# Mutating a minibinder against Trifolium eIF6

An arginine on a surface loop marks this site on eukaryotic translation initiation factor 6 (eIF6) from Trifolium. Beside it lies a glycine, and the site extends across neighbouring loops and a strand to a helix. The binder is a 70-residue minibinder.

Target sequence: MTNHQKQNRAVENEDPKTKQEGNKNGLLLPHTTTPEEWQHIRRSLPDGVVVAPIEEGLTSYGLFIACNDHVALAHADLRWERVFLLIMDKEMDNHLKYLTFDHNQEFKELITDVLGVEVFMPEESCRFYSGSYCALSNRGGLINPSASKKVLDELSEALEVPLVPGTVNRGSIAINPGMTVNDWTAFCGSSTTKAELCVIDRAFKLREP

Starting binder: MKVELAQAIMSIPSSEAFDSVIDQLKSGERLLEIPDKDGEINTYPVEDEDVEEVLQNLKDQKRQHDKFNN

This is the structural model for those sequences.
Amino acid sequence: MTNHQKQNRAVENEDPKTKQEGNKNGLLLPHTTTPEEWQHIRRSLPDGVVVAPIEEGLTSYGLFIACNDHVALAHADLRWERVFLLIMDKEMDNHLKYLTFDHNQEFKELITDVLGVEVFMPEESCRFYSGSYCALSNRGGLINPSASKKVLDELSEALEVPLVPGTVNRGSIAINPGMTVNDWTAFCGSSTTKAELCVIDRAFKLREP
Amino acid sequence: MKVELAQAIMSIPSSEAFDSVIDQLKSGERLLEIPDKDGEINTYPVEDEDVEEVLQNLKDQKRQHDKFNN
């Protein structure tokens, strides 16, 4: 069996509702991770890898992180967070502390502590080019194709990886929830076209040693 | 279809531009003029056996584009 057969294309999708995020330094798990799953994951990882839960109030942020071993690109929408949490928290007096203006800073600190990397949180005007709208490996990235050349060049420079515009799942720009990628392979939805798979292979250098 | 054409279609900047490219293909053109995000028009050949695939790709990509830009 050759390396081409192990790394030749994106195939199966993962459940996009809640997604673990990690690199060689650390792993962020959904708060819904059971103790049994936690123990299994811990046993599978070297002792030096930090494993931490995403707090219940931050569960949706798992879809807003794109990372590799050197950098994370994250987005948090404070307006959405404020509206959602205010509506849901009539029965618990301490939930309001999740609605502070420092919520993005807490998220950034968690990612930094667990993943051990610098975190870029782009301005509101760039939110459609980060988090849910891109995917990264150590070798490259796929990003929302509506990004201008200027945005693409600036992000690629900051992240120190080349970025390729493209879609998954037959035209979707929801790249992060629509795929899982590492340096060797990519998984995406079954509706992803052959053309999209070729772009993915190119973006993440999946056919290169 | 060729990857360069697929990437060009993914990057079509407006619903009107999608319609223009679709119309070119339906009219029998096999050298498609496709604008990029900067307004530069580039040309891409399409083989006869790929026409149906390219047309469907244009429709799918337009549908997603219109969904997120409305």
């Amino acid at each position: 069996m050759t390396n081409h057969q192990k790394q030749n294309r994106a195939v199966e999708n993962e459940d996009p509702k809640t997604k673990q995020e990690g690199n060689k330094n650390g792993l962020l798990l959904p708060h819904t991770t059971t103790p049994e799953e936690w123990q299994h994951i811990r046993r599978s990882l070297p002792d030096g890898v930090v494993v931490a839960p995403i707090e219940e109030g931050l569960t949706s942020y798992g879809l807003f992180i794109a990372c590799n071993d050197h950098v994370a690109l994250a987005h948090a929408d404070l307006r959405w967070e404020r509206v959602f949490l205010l509506i849901m928290d009539k029965e618990m007096d301490n939930h309001l502390k999740y609605l502070t203006f420092d919520h993005n800073q807490e998220f950034k600190e968690l990612i930094t502590d667990v993943l051990g990397v610098e975190v870029f949180m782009p301005e509101e005007s760039c939110r459609f080019y980060s988090g849910s709208y891109c995917a990264l490996s150590n070798r490259g990235g796929l990003i929302n194709p509506s990004a201008s050349k200027k945005v693409l060049d600036e992000l690629s420079e900051a992240l120190e990886v080349p970025l390729v515009p493209g879609t998954v799942n037959r035209g979707s720009i929801a790249i992060n929830p629509g795929m899982t990628v590492n340096d060797w392979t990519a998984f995406c939805g079954s509706s992803t076209t052959k053309a999209e798979l070729c772009v993915i292979d190119r973006a993440f250098k999946l056919r290169e040693p | 279809m060729k990857v360069e054409l697929a990437q060009a279609i993914m990057s079509i900047p407006s619903s009107e531009a999608f319609d223009s490219v679709i119309d070119q293909l339906k009219s029998g053109e096999r050298l498609l003029e496709i604008p990029d995000k900067d307004g530069e028009i580039n040309t891409y050949p399409v083989e006869d056996e790929d026409v149906e695939e390219v047309l469907q790709n244009l429709k799918d990509q337009k549908r997603q584009h219109d969904k997120f830009n409305n």

All structures and binding effects here are computed, and only experiments could confirm them.

In the starting model, the binder's first helix sets Val3, Glu4, Gln7 and Met10 against the target helix bearing Val199 and Arg202. Its third helix lays Asp60, Gln61, Gln64 and Phe68 along the target's Arg170 loop, while binder Lys37 reaches target Ser146 and Ala147. Mutations are always in the binder, and each variant is compared with the current lead, initially the starting design.

## Gln64Ile

With Gln64Ile present, the binder's predicted hold on the target loosens sharply. Gln64 rests against target Gly171, where the absence of a side chain leaves backbone exposed. Isoleucine is branched at its beta carbon and has no polar group, so it may fit that surface poorly. The variant cannot be placed reliably, which leaves this an inference.

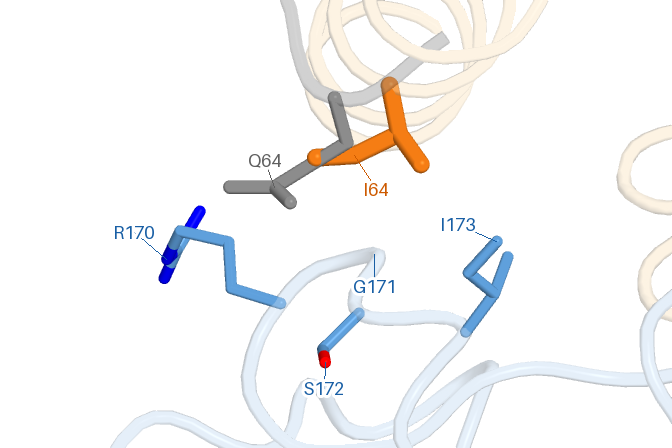
Gln64Ile near target Arg170, Gly171 and Ile173, with the old side chain gray, the new one orange and target residues blue. Here and below, any dashes link polar atoms that lie close in one sampled model; the text counts only contacts that most of the models share.

## Asp38Glu and Asp60Val

The computed outcome for Asp38Glu with Asp60Val is a large loss, with no dependable bound structure. Loop residue Asp38 only grazes target Lys149, whereas Asp60 lies against target Arg170 and forms a salt bridge that valine cannot make. The missing charge is the likelier cause, though the pair cannot be separated.

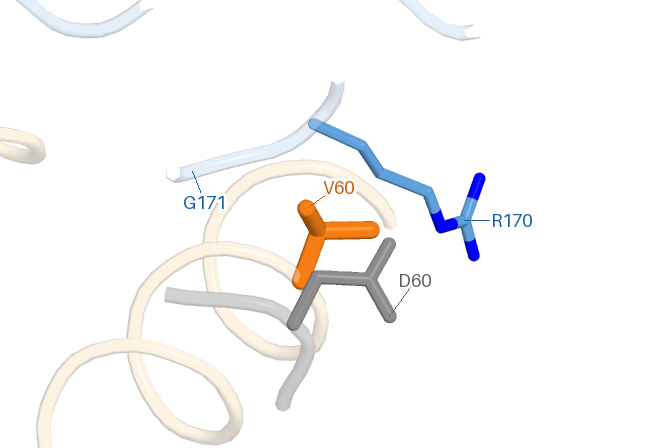
Asp60Val beside target Arg170 and Gly171.

## Glu4Asp and Phe68Asn

Together, Glu4Asp and Phe68Asn are predicted to strongly disfavor binding. Glu4 forms a salt bridge with target Arg202, and Phe68 covers target Ile173. Aspartate shortens the acid's reach, while asparagine swaps a hydrophobic ring for a small amide. Either could hurt, and the modelled complex is too uncertain to say which.

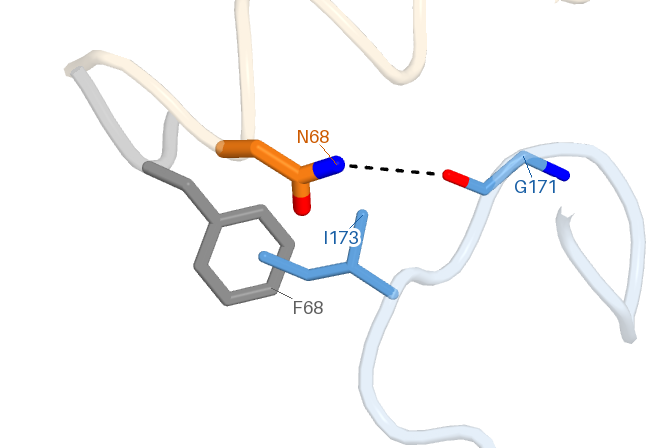
Phe68Asn near target Gly171 and Ile173.

## Ile12Leu and His65Phe

Given Ile12Leu and His65Phe, the binder is expected to bind better. Position 12, just past the first helix, and position 65, in the third, make no lasting target contact before or after, and binder Lys37 actually loses its contact with target Ser146. The contacts do not explain the gain; an effect on the binder's own fold is possible. Both mutations enter the current lead.

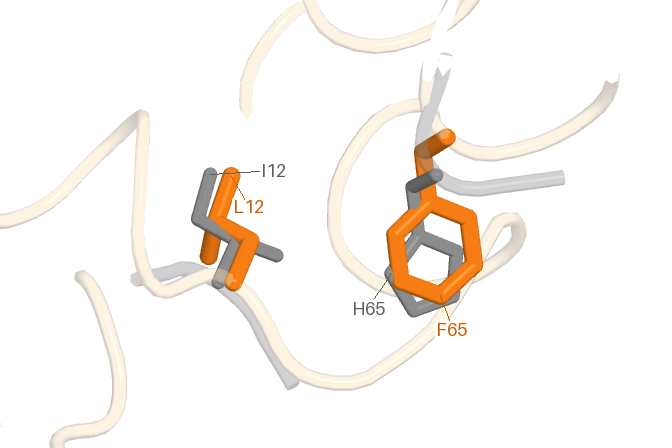
Ile12Leu and His65Phe, with no target residue close enough to be drawn.

## Gln64Ser

Put simply, Gln64Ser leaves the modelled binder sticking about as well as before. Serine keeps the contact with target Gly171 and adds a hydrogen bond to the backbone of Arg170. Elsewhere, binder Glu4 loses its salt bridge to target Arg202, which may offset that bond. The current lead keeps Gln64.

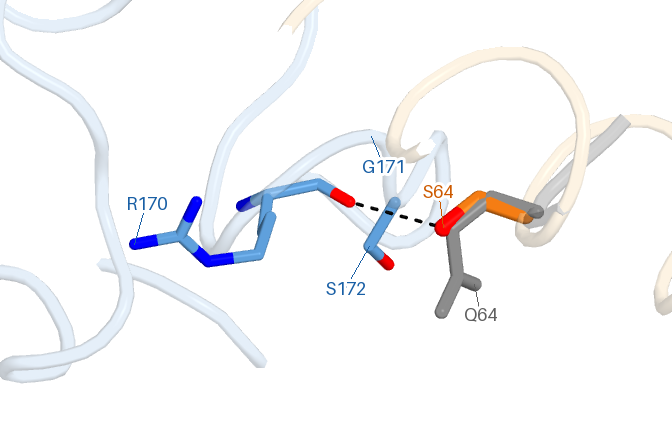
Gln64Ser beside target Arg170, Gly171 and Ser172.

## Met10Thr

Once Met10Thr is introduced, the predicted grip weakens. Met10 reaches from the first helix to target Pro145, Gly166, Glu196 and Val199, tying the loops to the helix. Threonine is probably too short to span that space, although the variant gives no trustworthy placement to inspect. Met10 stays.

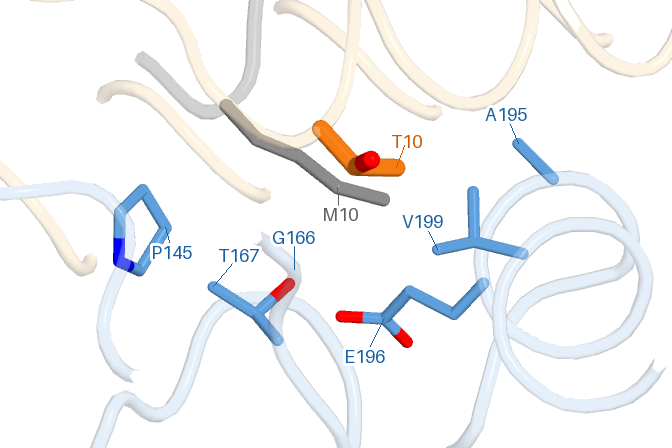
Met10Thr among target Pro145, Gly166, Glu196 and Val199.

## Val3Ala

Against the current lead, Val3Ala is a predicted loss. Val3 nestles against Cys198 and Val199 on the target helix. The alanine variant's position on the target is uncertain, but removing two methyl groups plausibly leaves this hydrophobic patch underfilled. Val3 is retained.

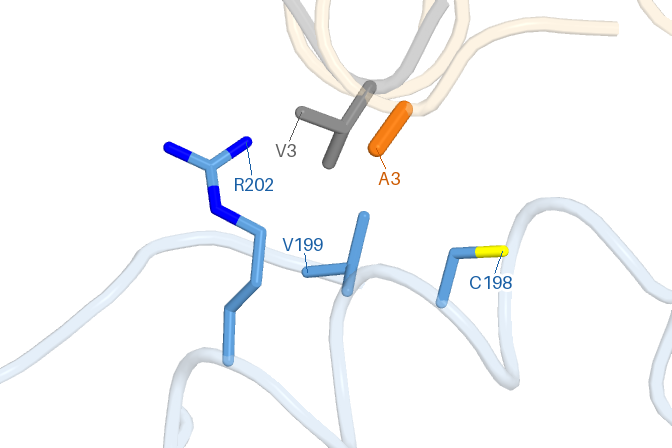
Val3Ala facing target Cys198, Val199 and Arg202.

## Met1Phe and Asp60Gln

The combination of Met1Phe and Asp60Gln heavily disfavors binding in the calculation, and no convincing complex emerges. Met1, at the binder's tip, touches target Ala195, and phenylalanine puts a rigid ring there. Glutamine at 60 can hydrogen bond but has no charge to pair with target Arg170. Both variants lacking Asp60 fare badly, which points to the salt bridge, though each carries a second mutation.

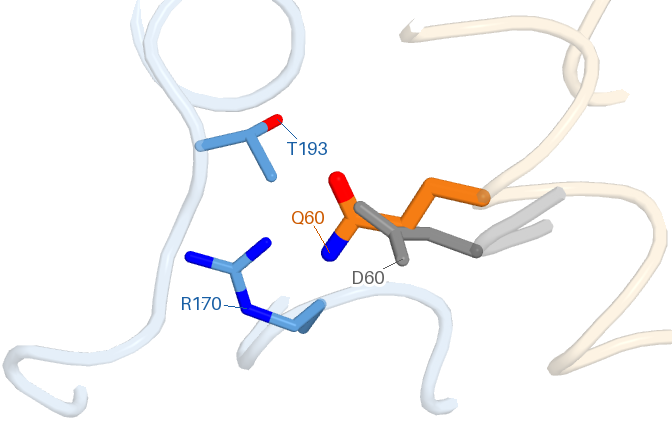
Asp60Gln near target Arg170 and Thr193.

## Met10Val and Ser11Ile

A binder carrying Met10Val and Ser11Ile is expected to bind far worse. Valine, like threonine, lacks the reach of Met10, while isoleucine adds bulk where Ser11 just brushes target Pro145 and Pro165. A gap beside a crowded spot is a reasonable guess, but with no reliable structure neither mutation can be singled out.

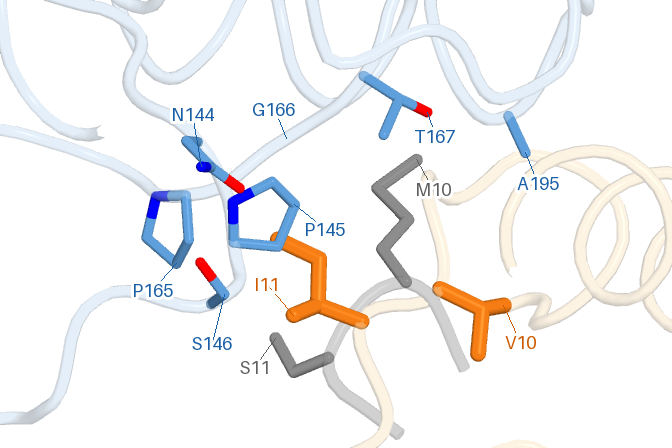
Met10Val and Ser11Ile, laid onto the earlier design's pose, near target Pro145, Pro165 and Gly166.

## Gln7Val

In short, Gln7Val makes the binder stick more tightly in the prediction. Gln7, in the first helix, touches target Val199 and hydrogen bonds to Arg202 and the backbone of Pro165. Valine gives up those bonds and sits against both Pro165 and Val199, suggesting that this spot prefers compact hydrophobic contact. Meanwhile, binder Met10 trades target Pro145 for Ala195, and binder Lys37 regains target Ser146. Val7 joins the current lead.

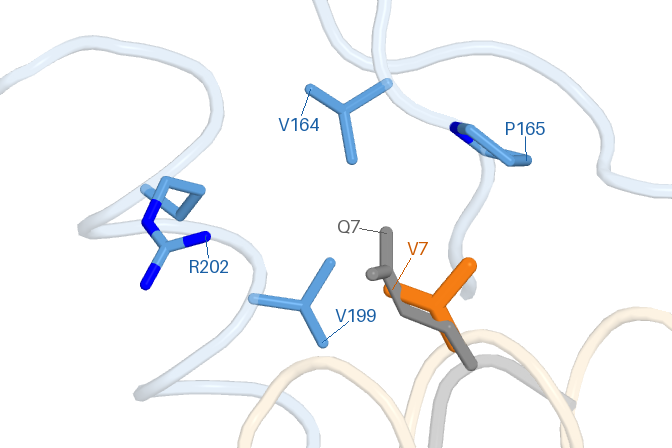
Gln7Val among target Val164, Pro165, Val199 and Arg202.

## Glu4Asp

With Glu4Asp alone, the computed hold slackens. Aspartate still forms the salt bridge to target Arg202, but binder Lys37 loses its hydrogen bond to the backbone of target Ala147. Perhaps the shorter acid keeps its partner by shifting the binder. This loss is smaller than that seen with Phe68Asn included, hinting that Phe68 matters too, although the lead has since changed. Glu4 stays.

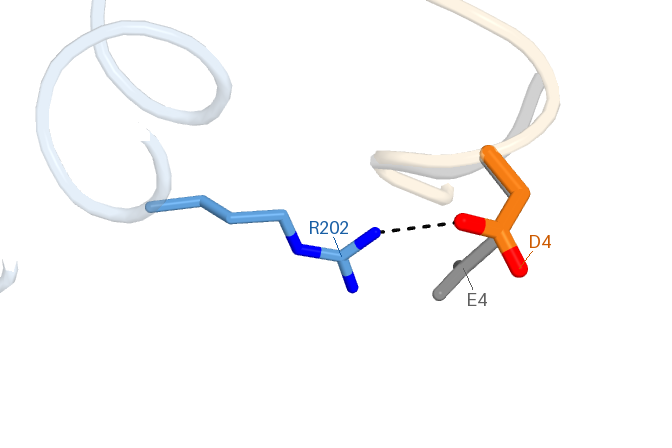
Glu4Asp opposite target Arg202.

## Ser11Met and Gln64Ser

The predicted result of Ser11Met with Gln64Ser is a steep loss. Methionine puts a long side chain where Ser11 skims target Pro145 and Pro165, while serine shortens the residue over target Gly171. The variant has no credible placement. Since Gln64Ser was neutral in an earlier lead, suspicion falls on position 11.

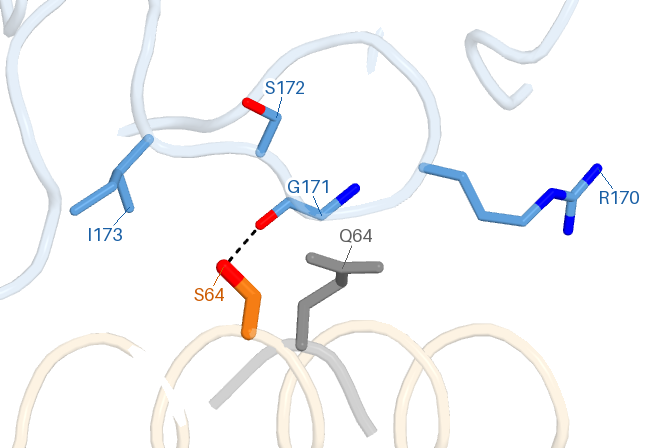
Gln64Ser near target Arg170, Gly171, Ser172 and Ile173.

## Ser11Met

By itself, Ser11Met is computed to strongly disfavor binding, again without a well-defined complex. It is therefore enough to account for the preceding loss. Ser11's light contact with the target prolines probably reflects a narrow clearance, which would fit the isoleucine variant as well. The current lead keeps Ser11.

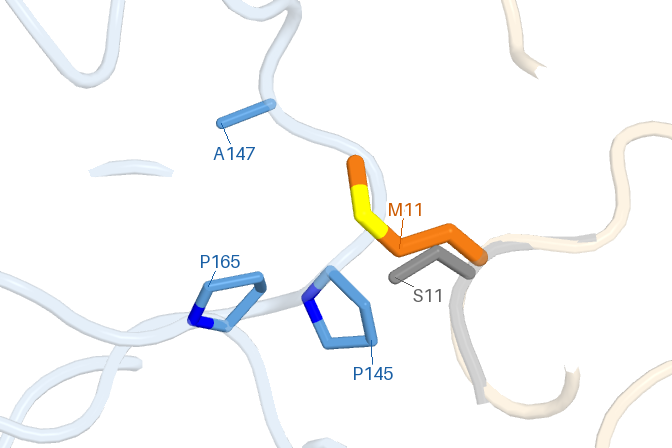
Ser11Met near target Pro145, Ala147 and Pro165.

## Asn57His and Gln64Ser

If the binder receives Asn57His and Gln64Ser, it is predicted to bind better. Asn57, in the third helix, only grazes target Thr193 and Ala195, whereas histidine settles against Ala195. Ser64 keeps the contact with target Gly171 and hydrogen bonds to its backbone. Binder Met10 returns from target Ala195 to Pro145, and binder Gln61 loses a hydrogen bond to target Glu196.

Serine's earlier neutrality makes the histidine ring a tempting explanation, but that was in another background, and histidine is never tested alone. Both mutations are carried forward.

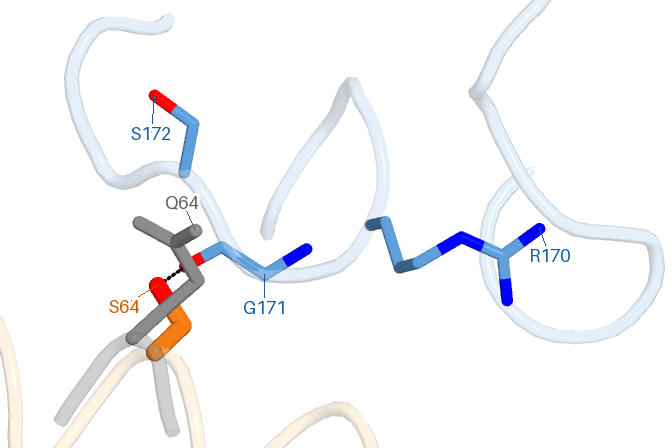
Gln64Ser alongside target Arg170, Gly171 and Ser172.

## Ser64Thr

Simply put, Ser64Thr makes the modelled binder stick less tightly. Threonine still touches target Gly171, but its hydrogen bond moves from that residue's backbone to Arg170's, and binder Lys37 loses contact with target Ser148. Threonine and isoleucine are both beta-branched, unlike the tolerated serine and glutamine, so bulk near the binder's backbone may be the problem. Ser64 stays.

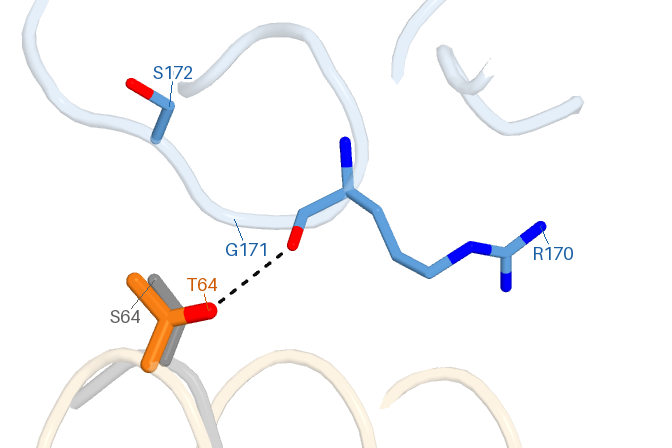
Ser64Thr beside target Arg170, Gly171 and Ser172.

## What the target wants

The best design combines Gln7Val, Ile12Leu, Asn57His, Gln64Ser and His65Phe. It is predicted to bind far better than the starting design, with a confidently modelled interface.

Final binder: MKVELAVAIMSLPSSEAFDSVIDQLKSGERLLEIPDKDGEINTYPVEDEDVEEVLQHLKDQKRSFDKFNN

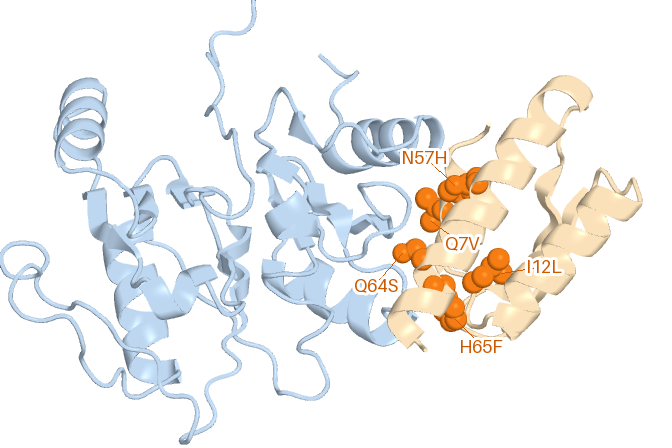
The final complex, with the target pale blue, the binder pale orange and side chains that differ from the start as orange spheres.

On the binder's first helix, the predictions favor hydrophobic side chains of the right size: Val3 against target Cys198 and Val199, Val7 against Pro165 and Val199, and the long Met10 between the target's loops and helix. Glutamate at 4 suits target Arg202 better than aspartate, and position 11 should stay small.

On the third helix, they favor an unbranched polar residue at 64, over target Gly171. Asp60 paired with target Arg170, Phe68 on Ile173 and His57 on Ala195 also look worth keeping, though their evidence comes from paired mutations, as does that for Leu12 and Phe65 away from the interface. Binder Gln61 hydrogen bonds to target Thr167, and binder Lys37 lies along target Ser146 to Ser148, but neither is varied.

The changes to avoid, on these predictions, are shortening residues 3, 4 or 10, enlarging 11, putting a beta-branched residue at 64 and, probably, removing the charge at 60 or the ring at 68.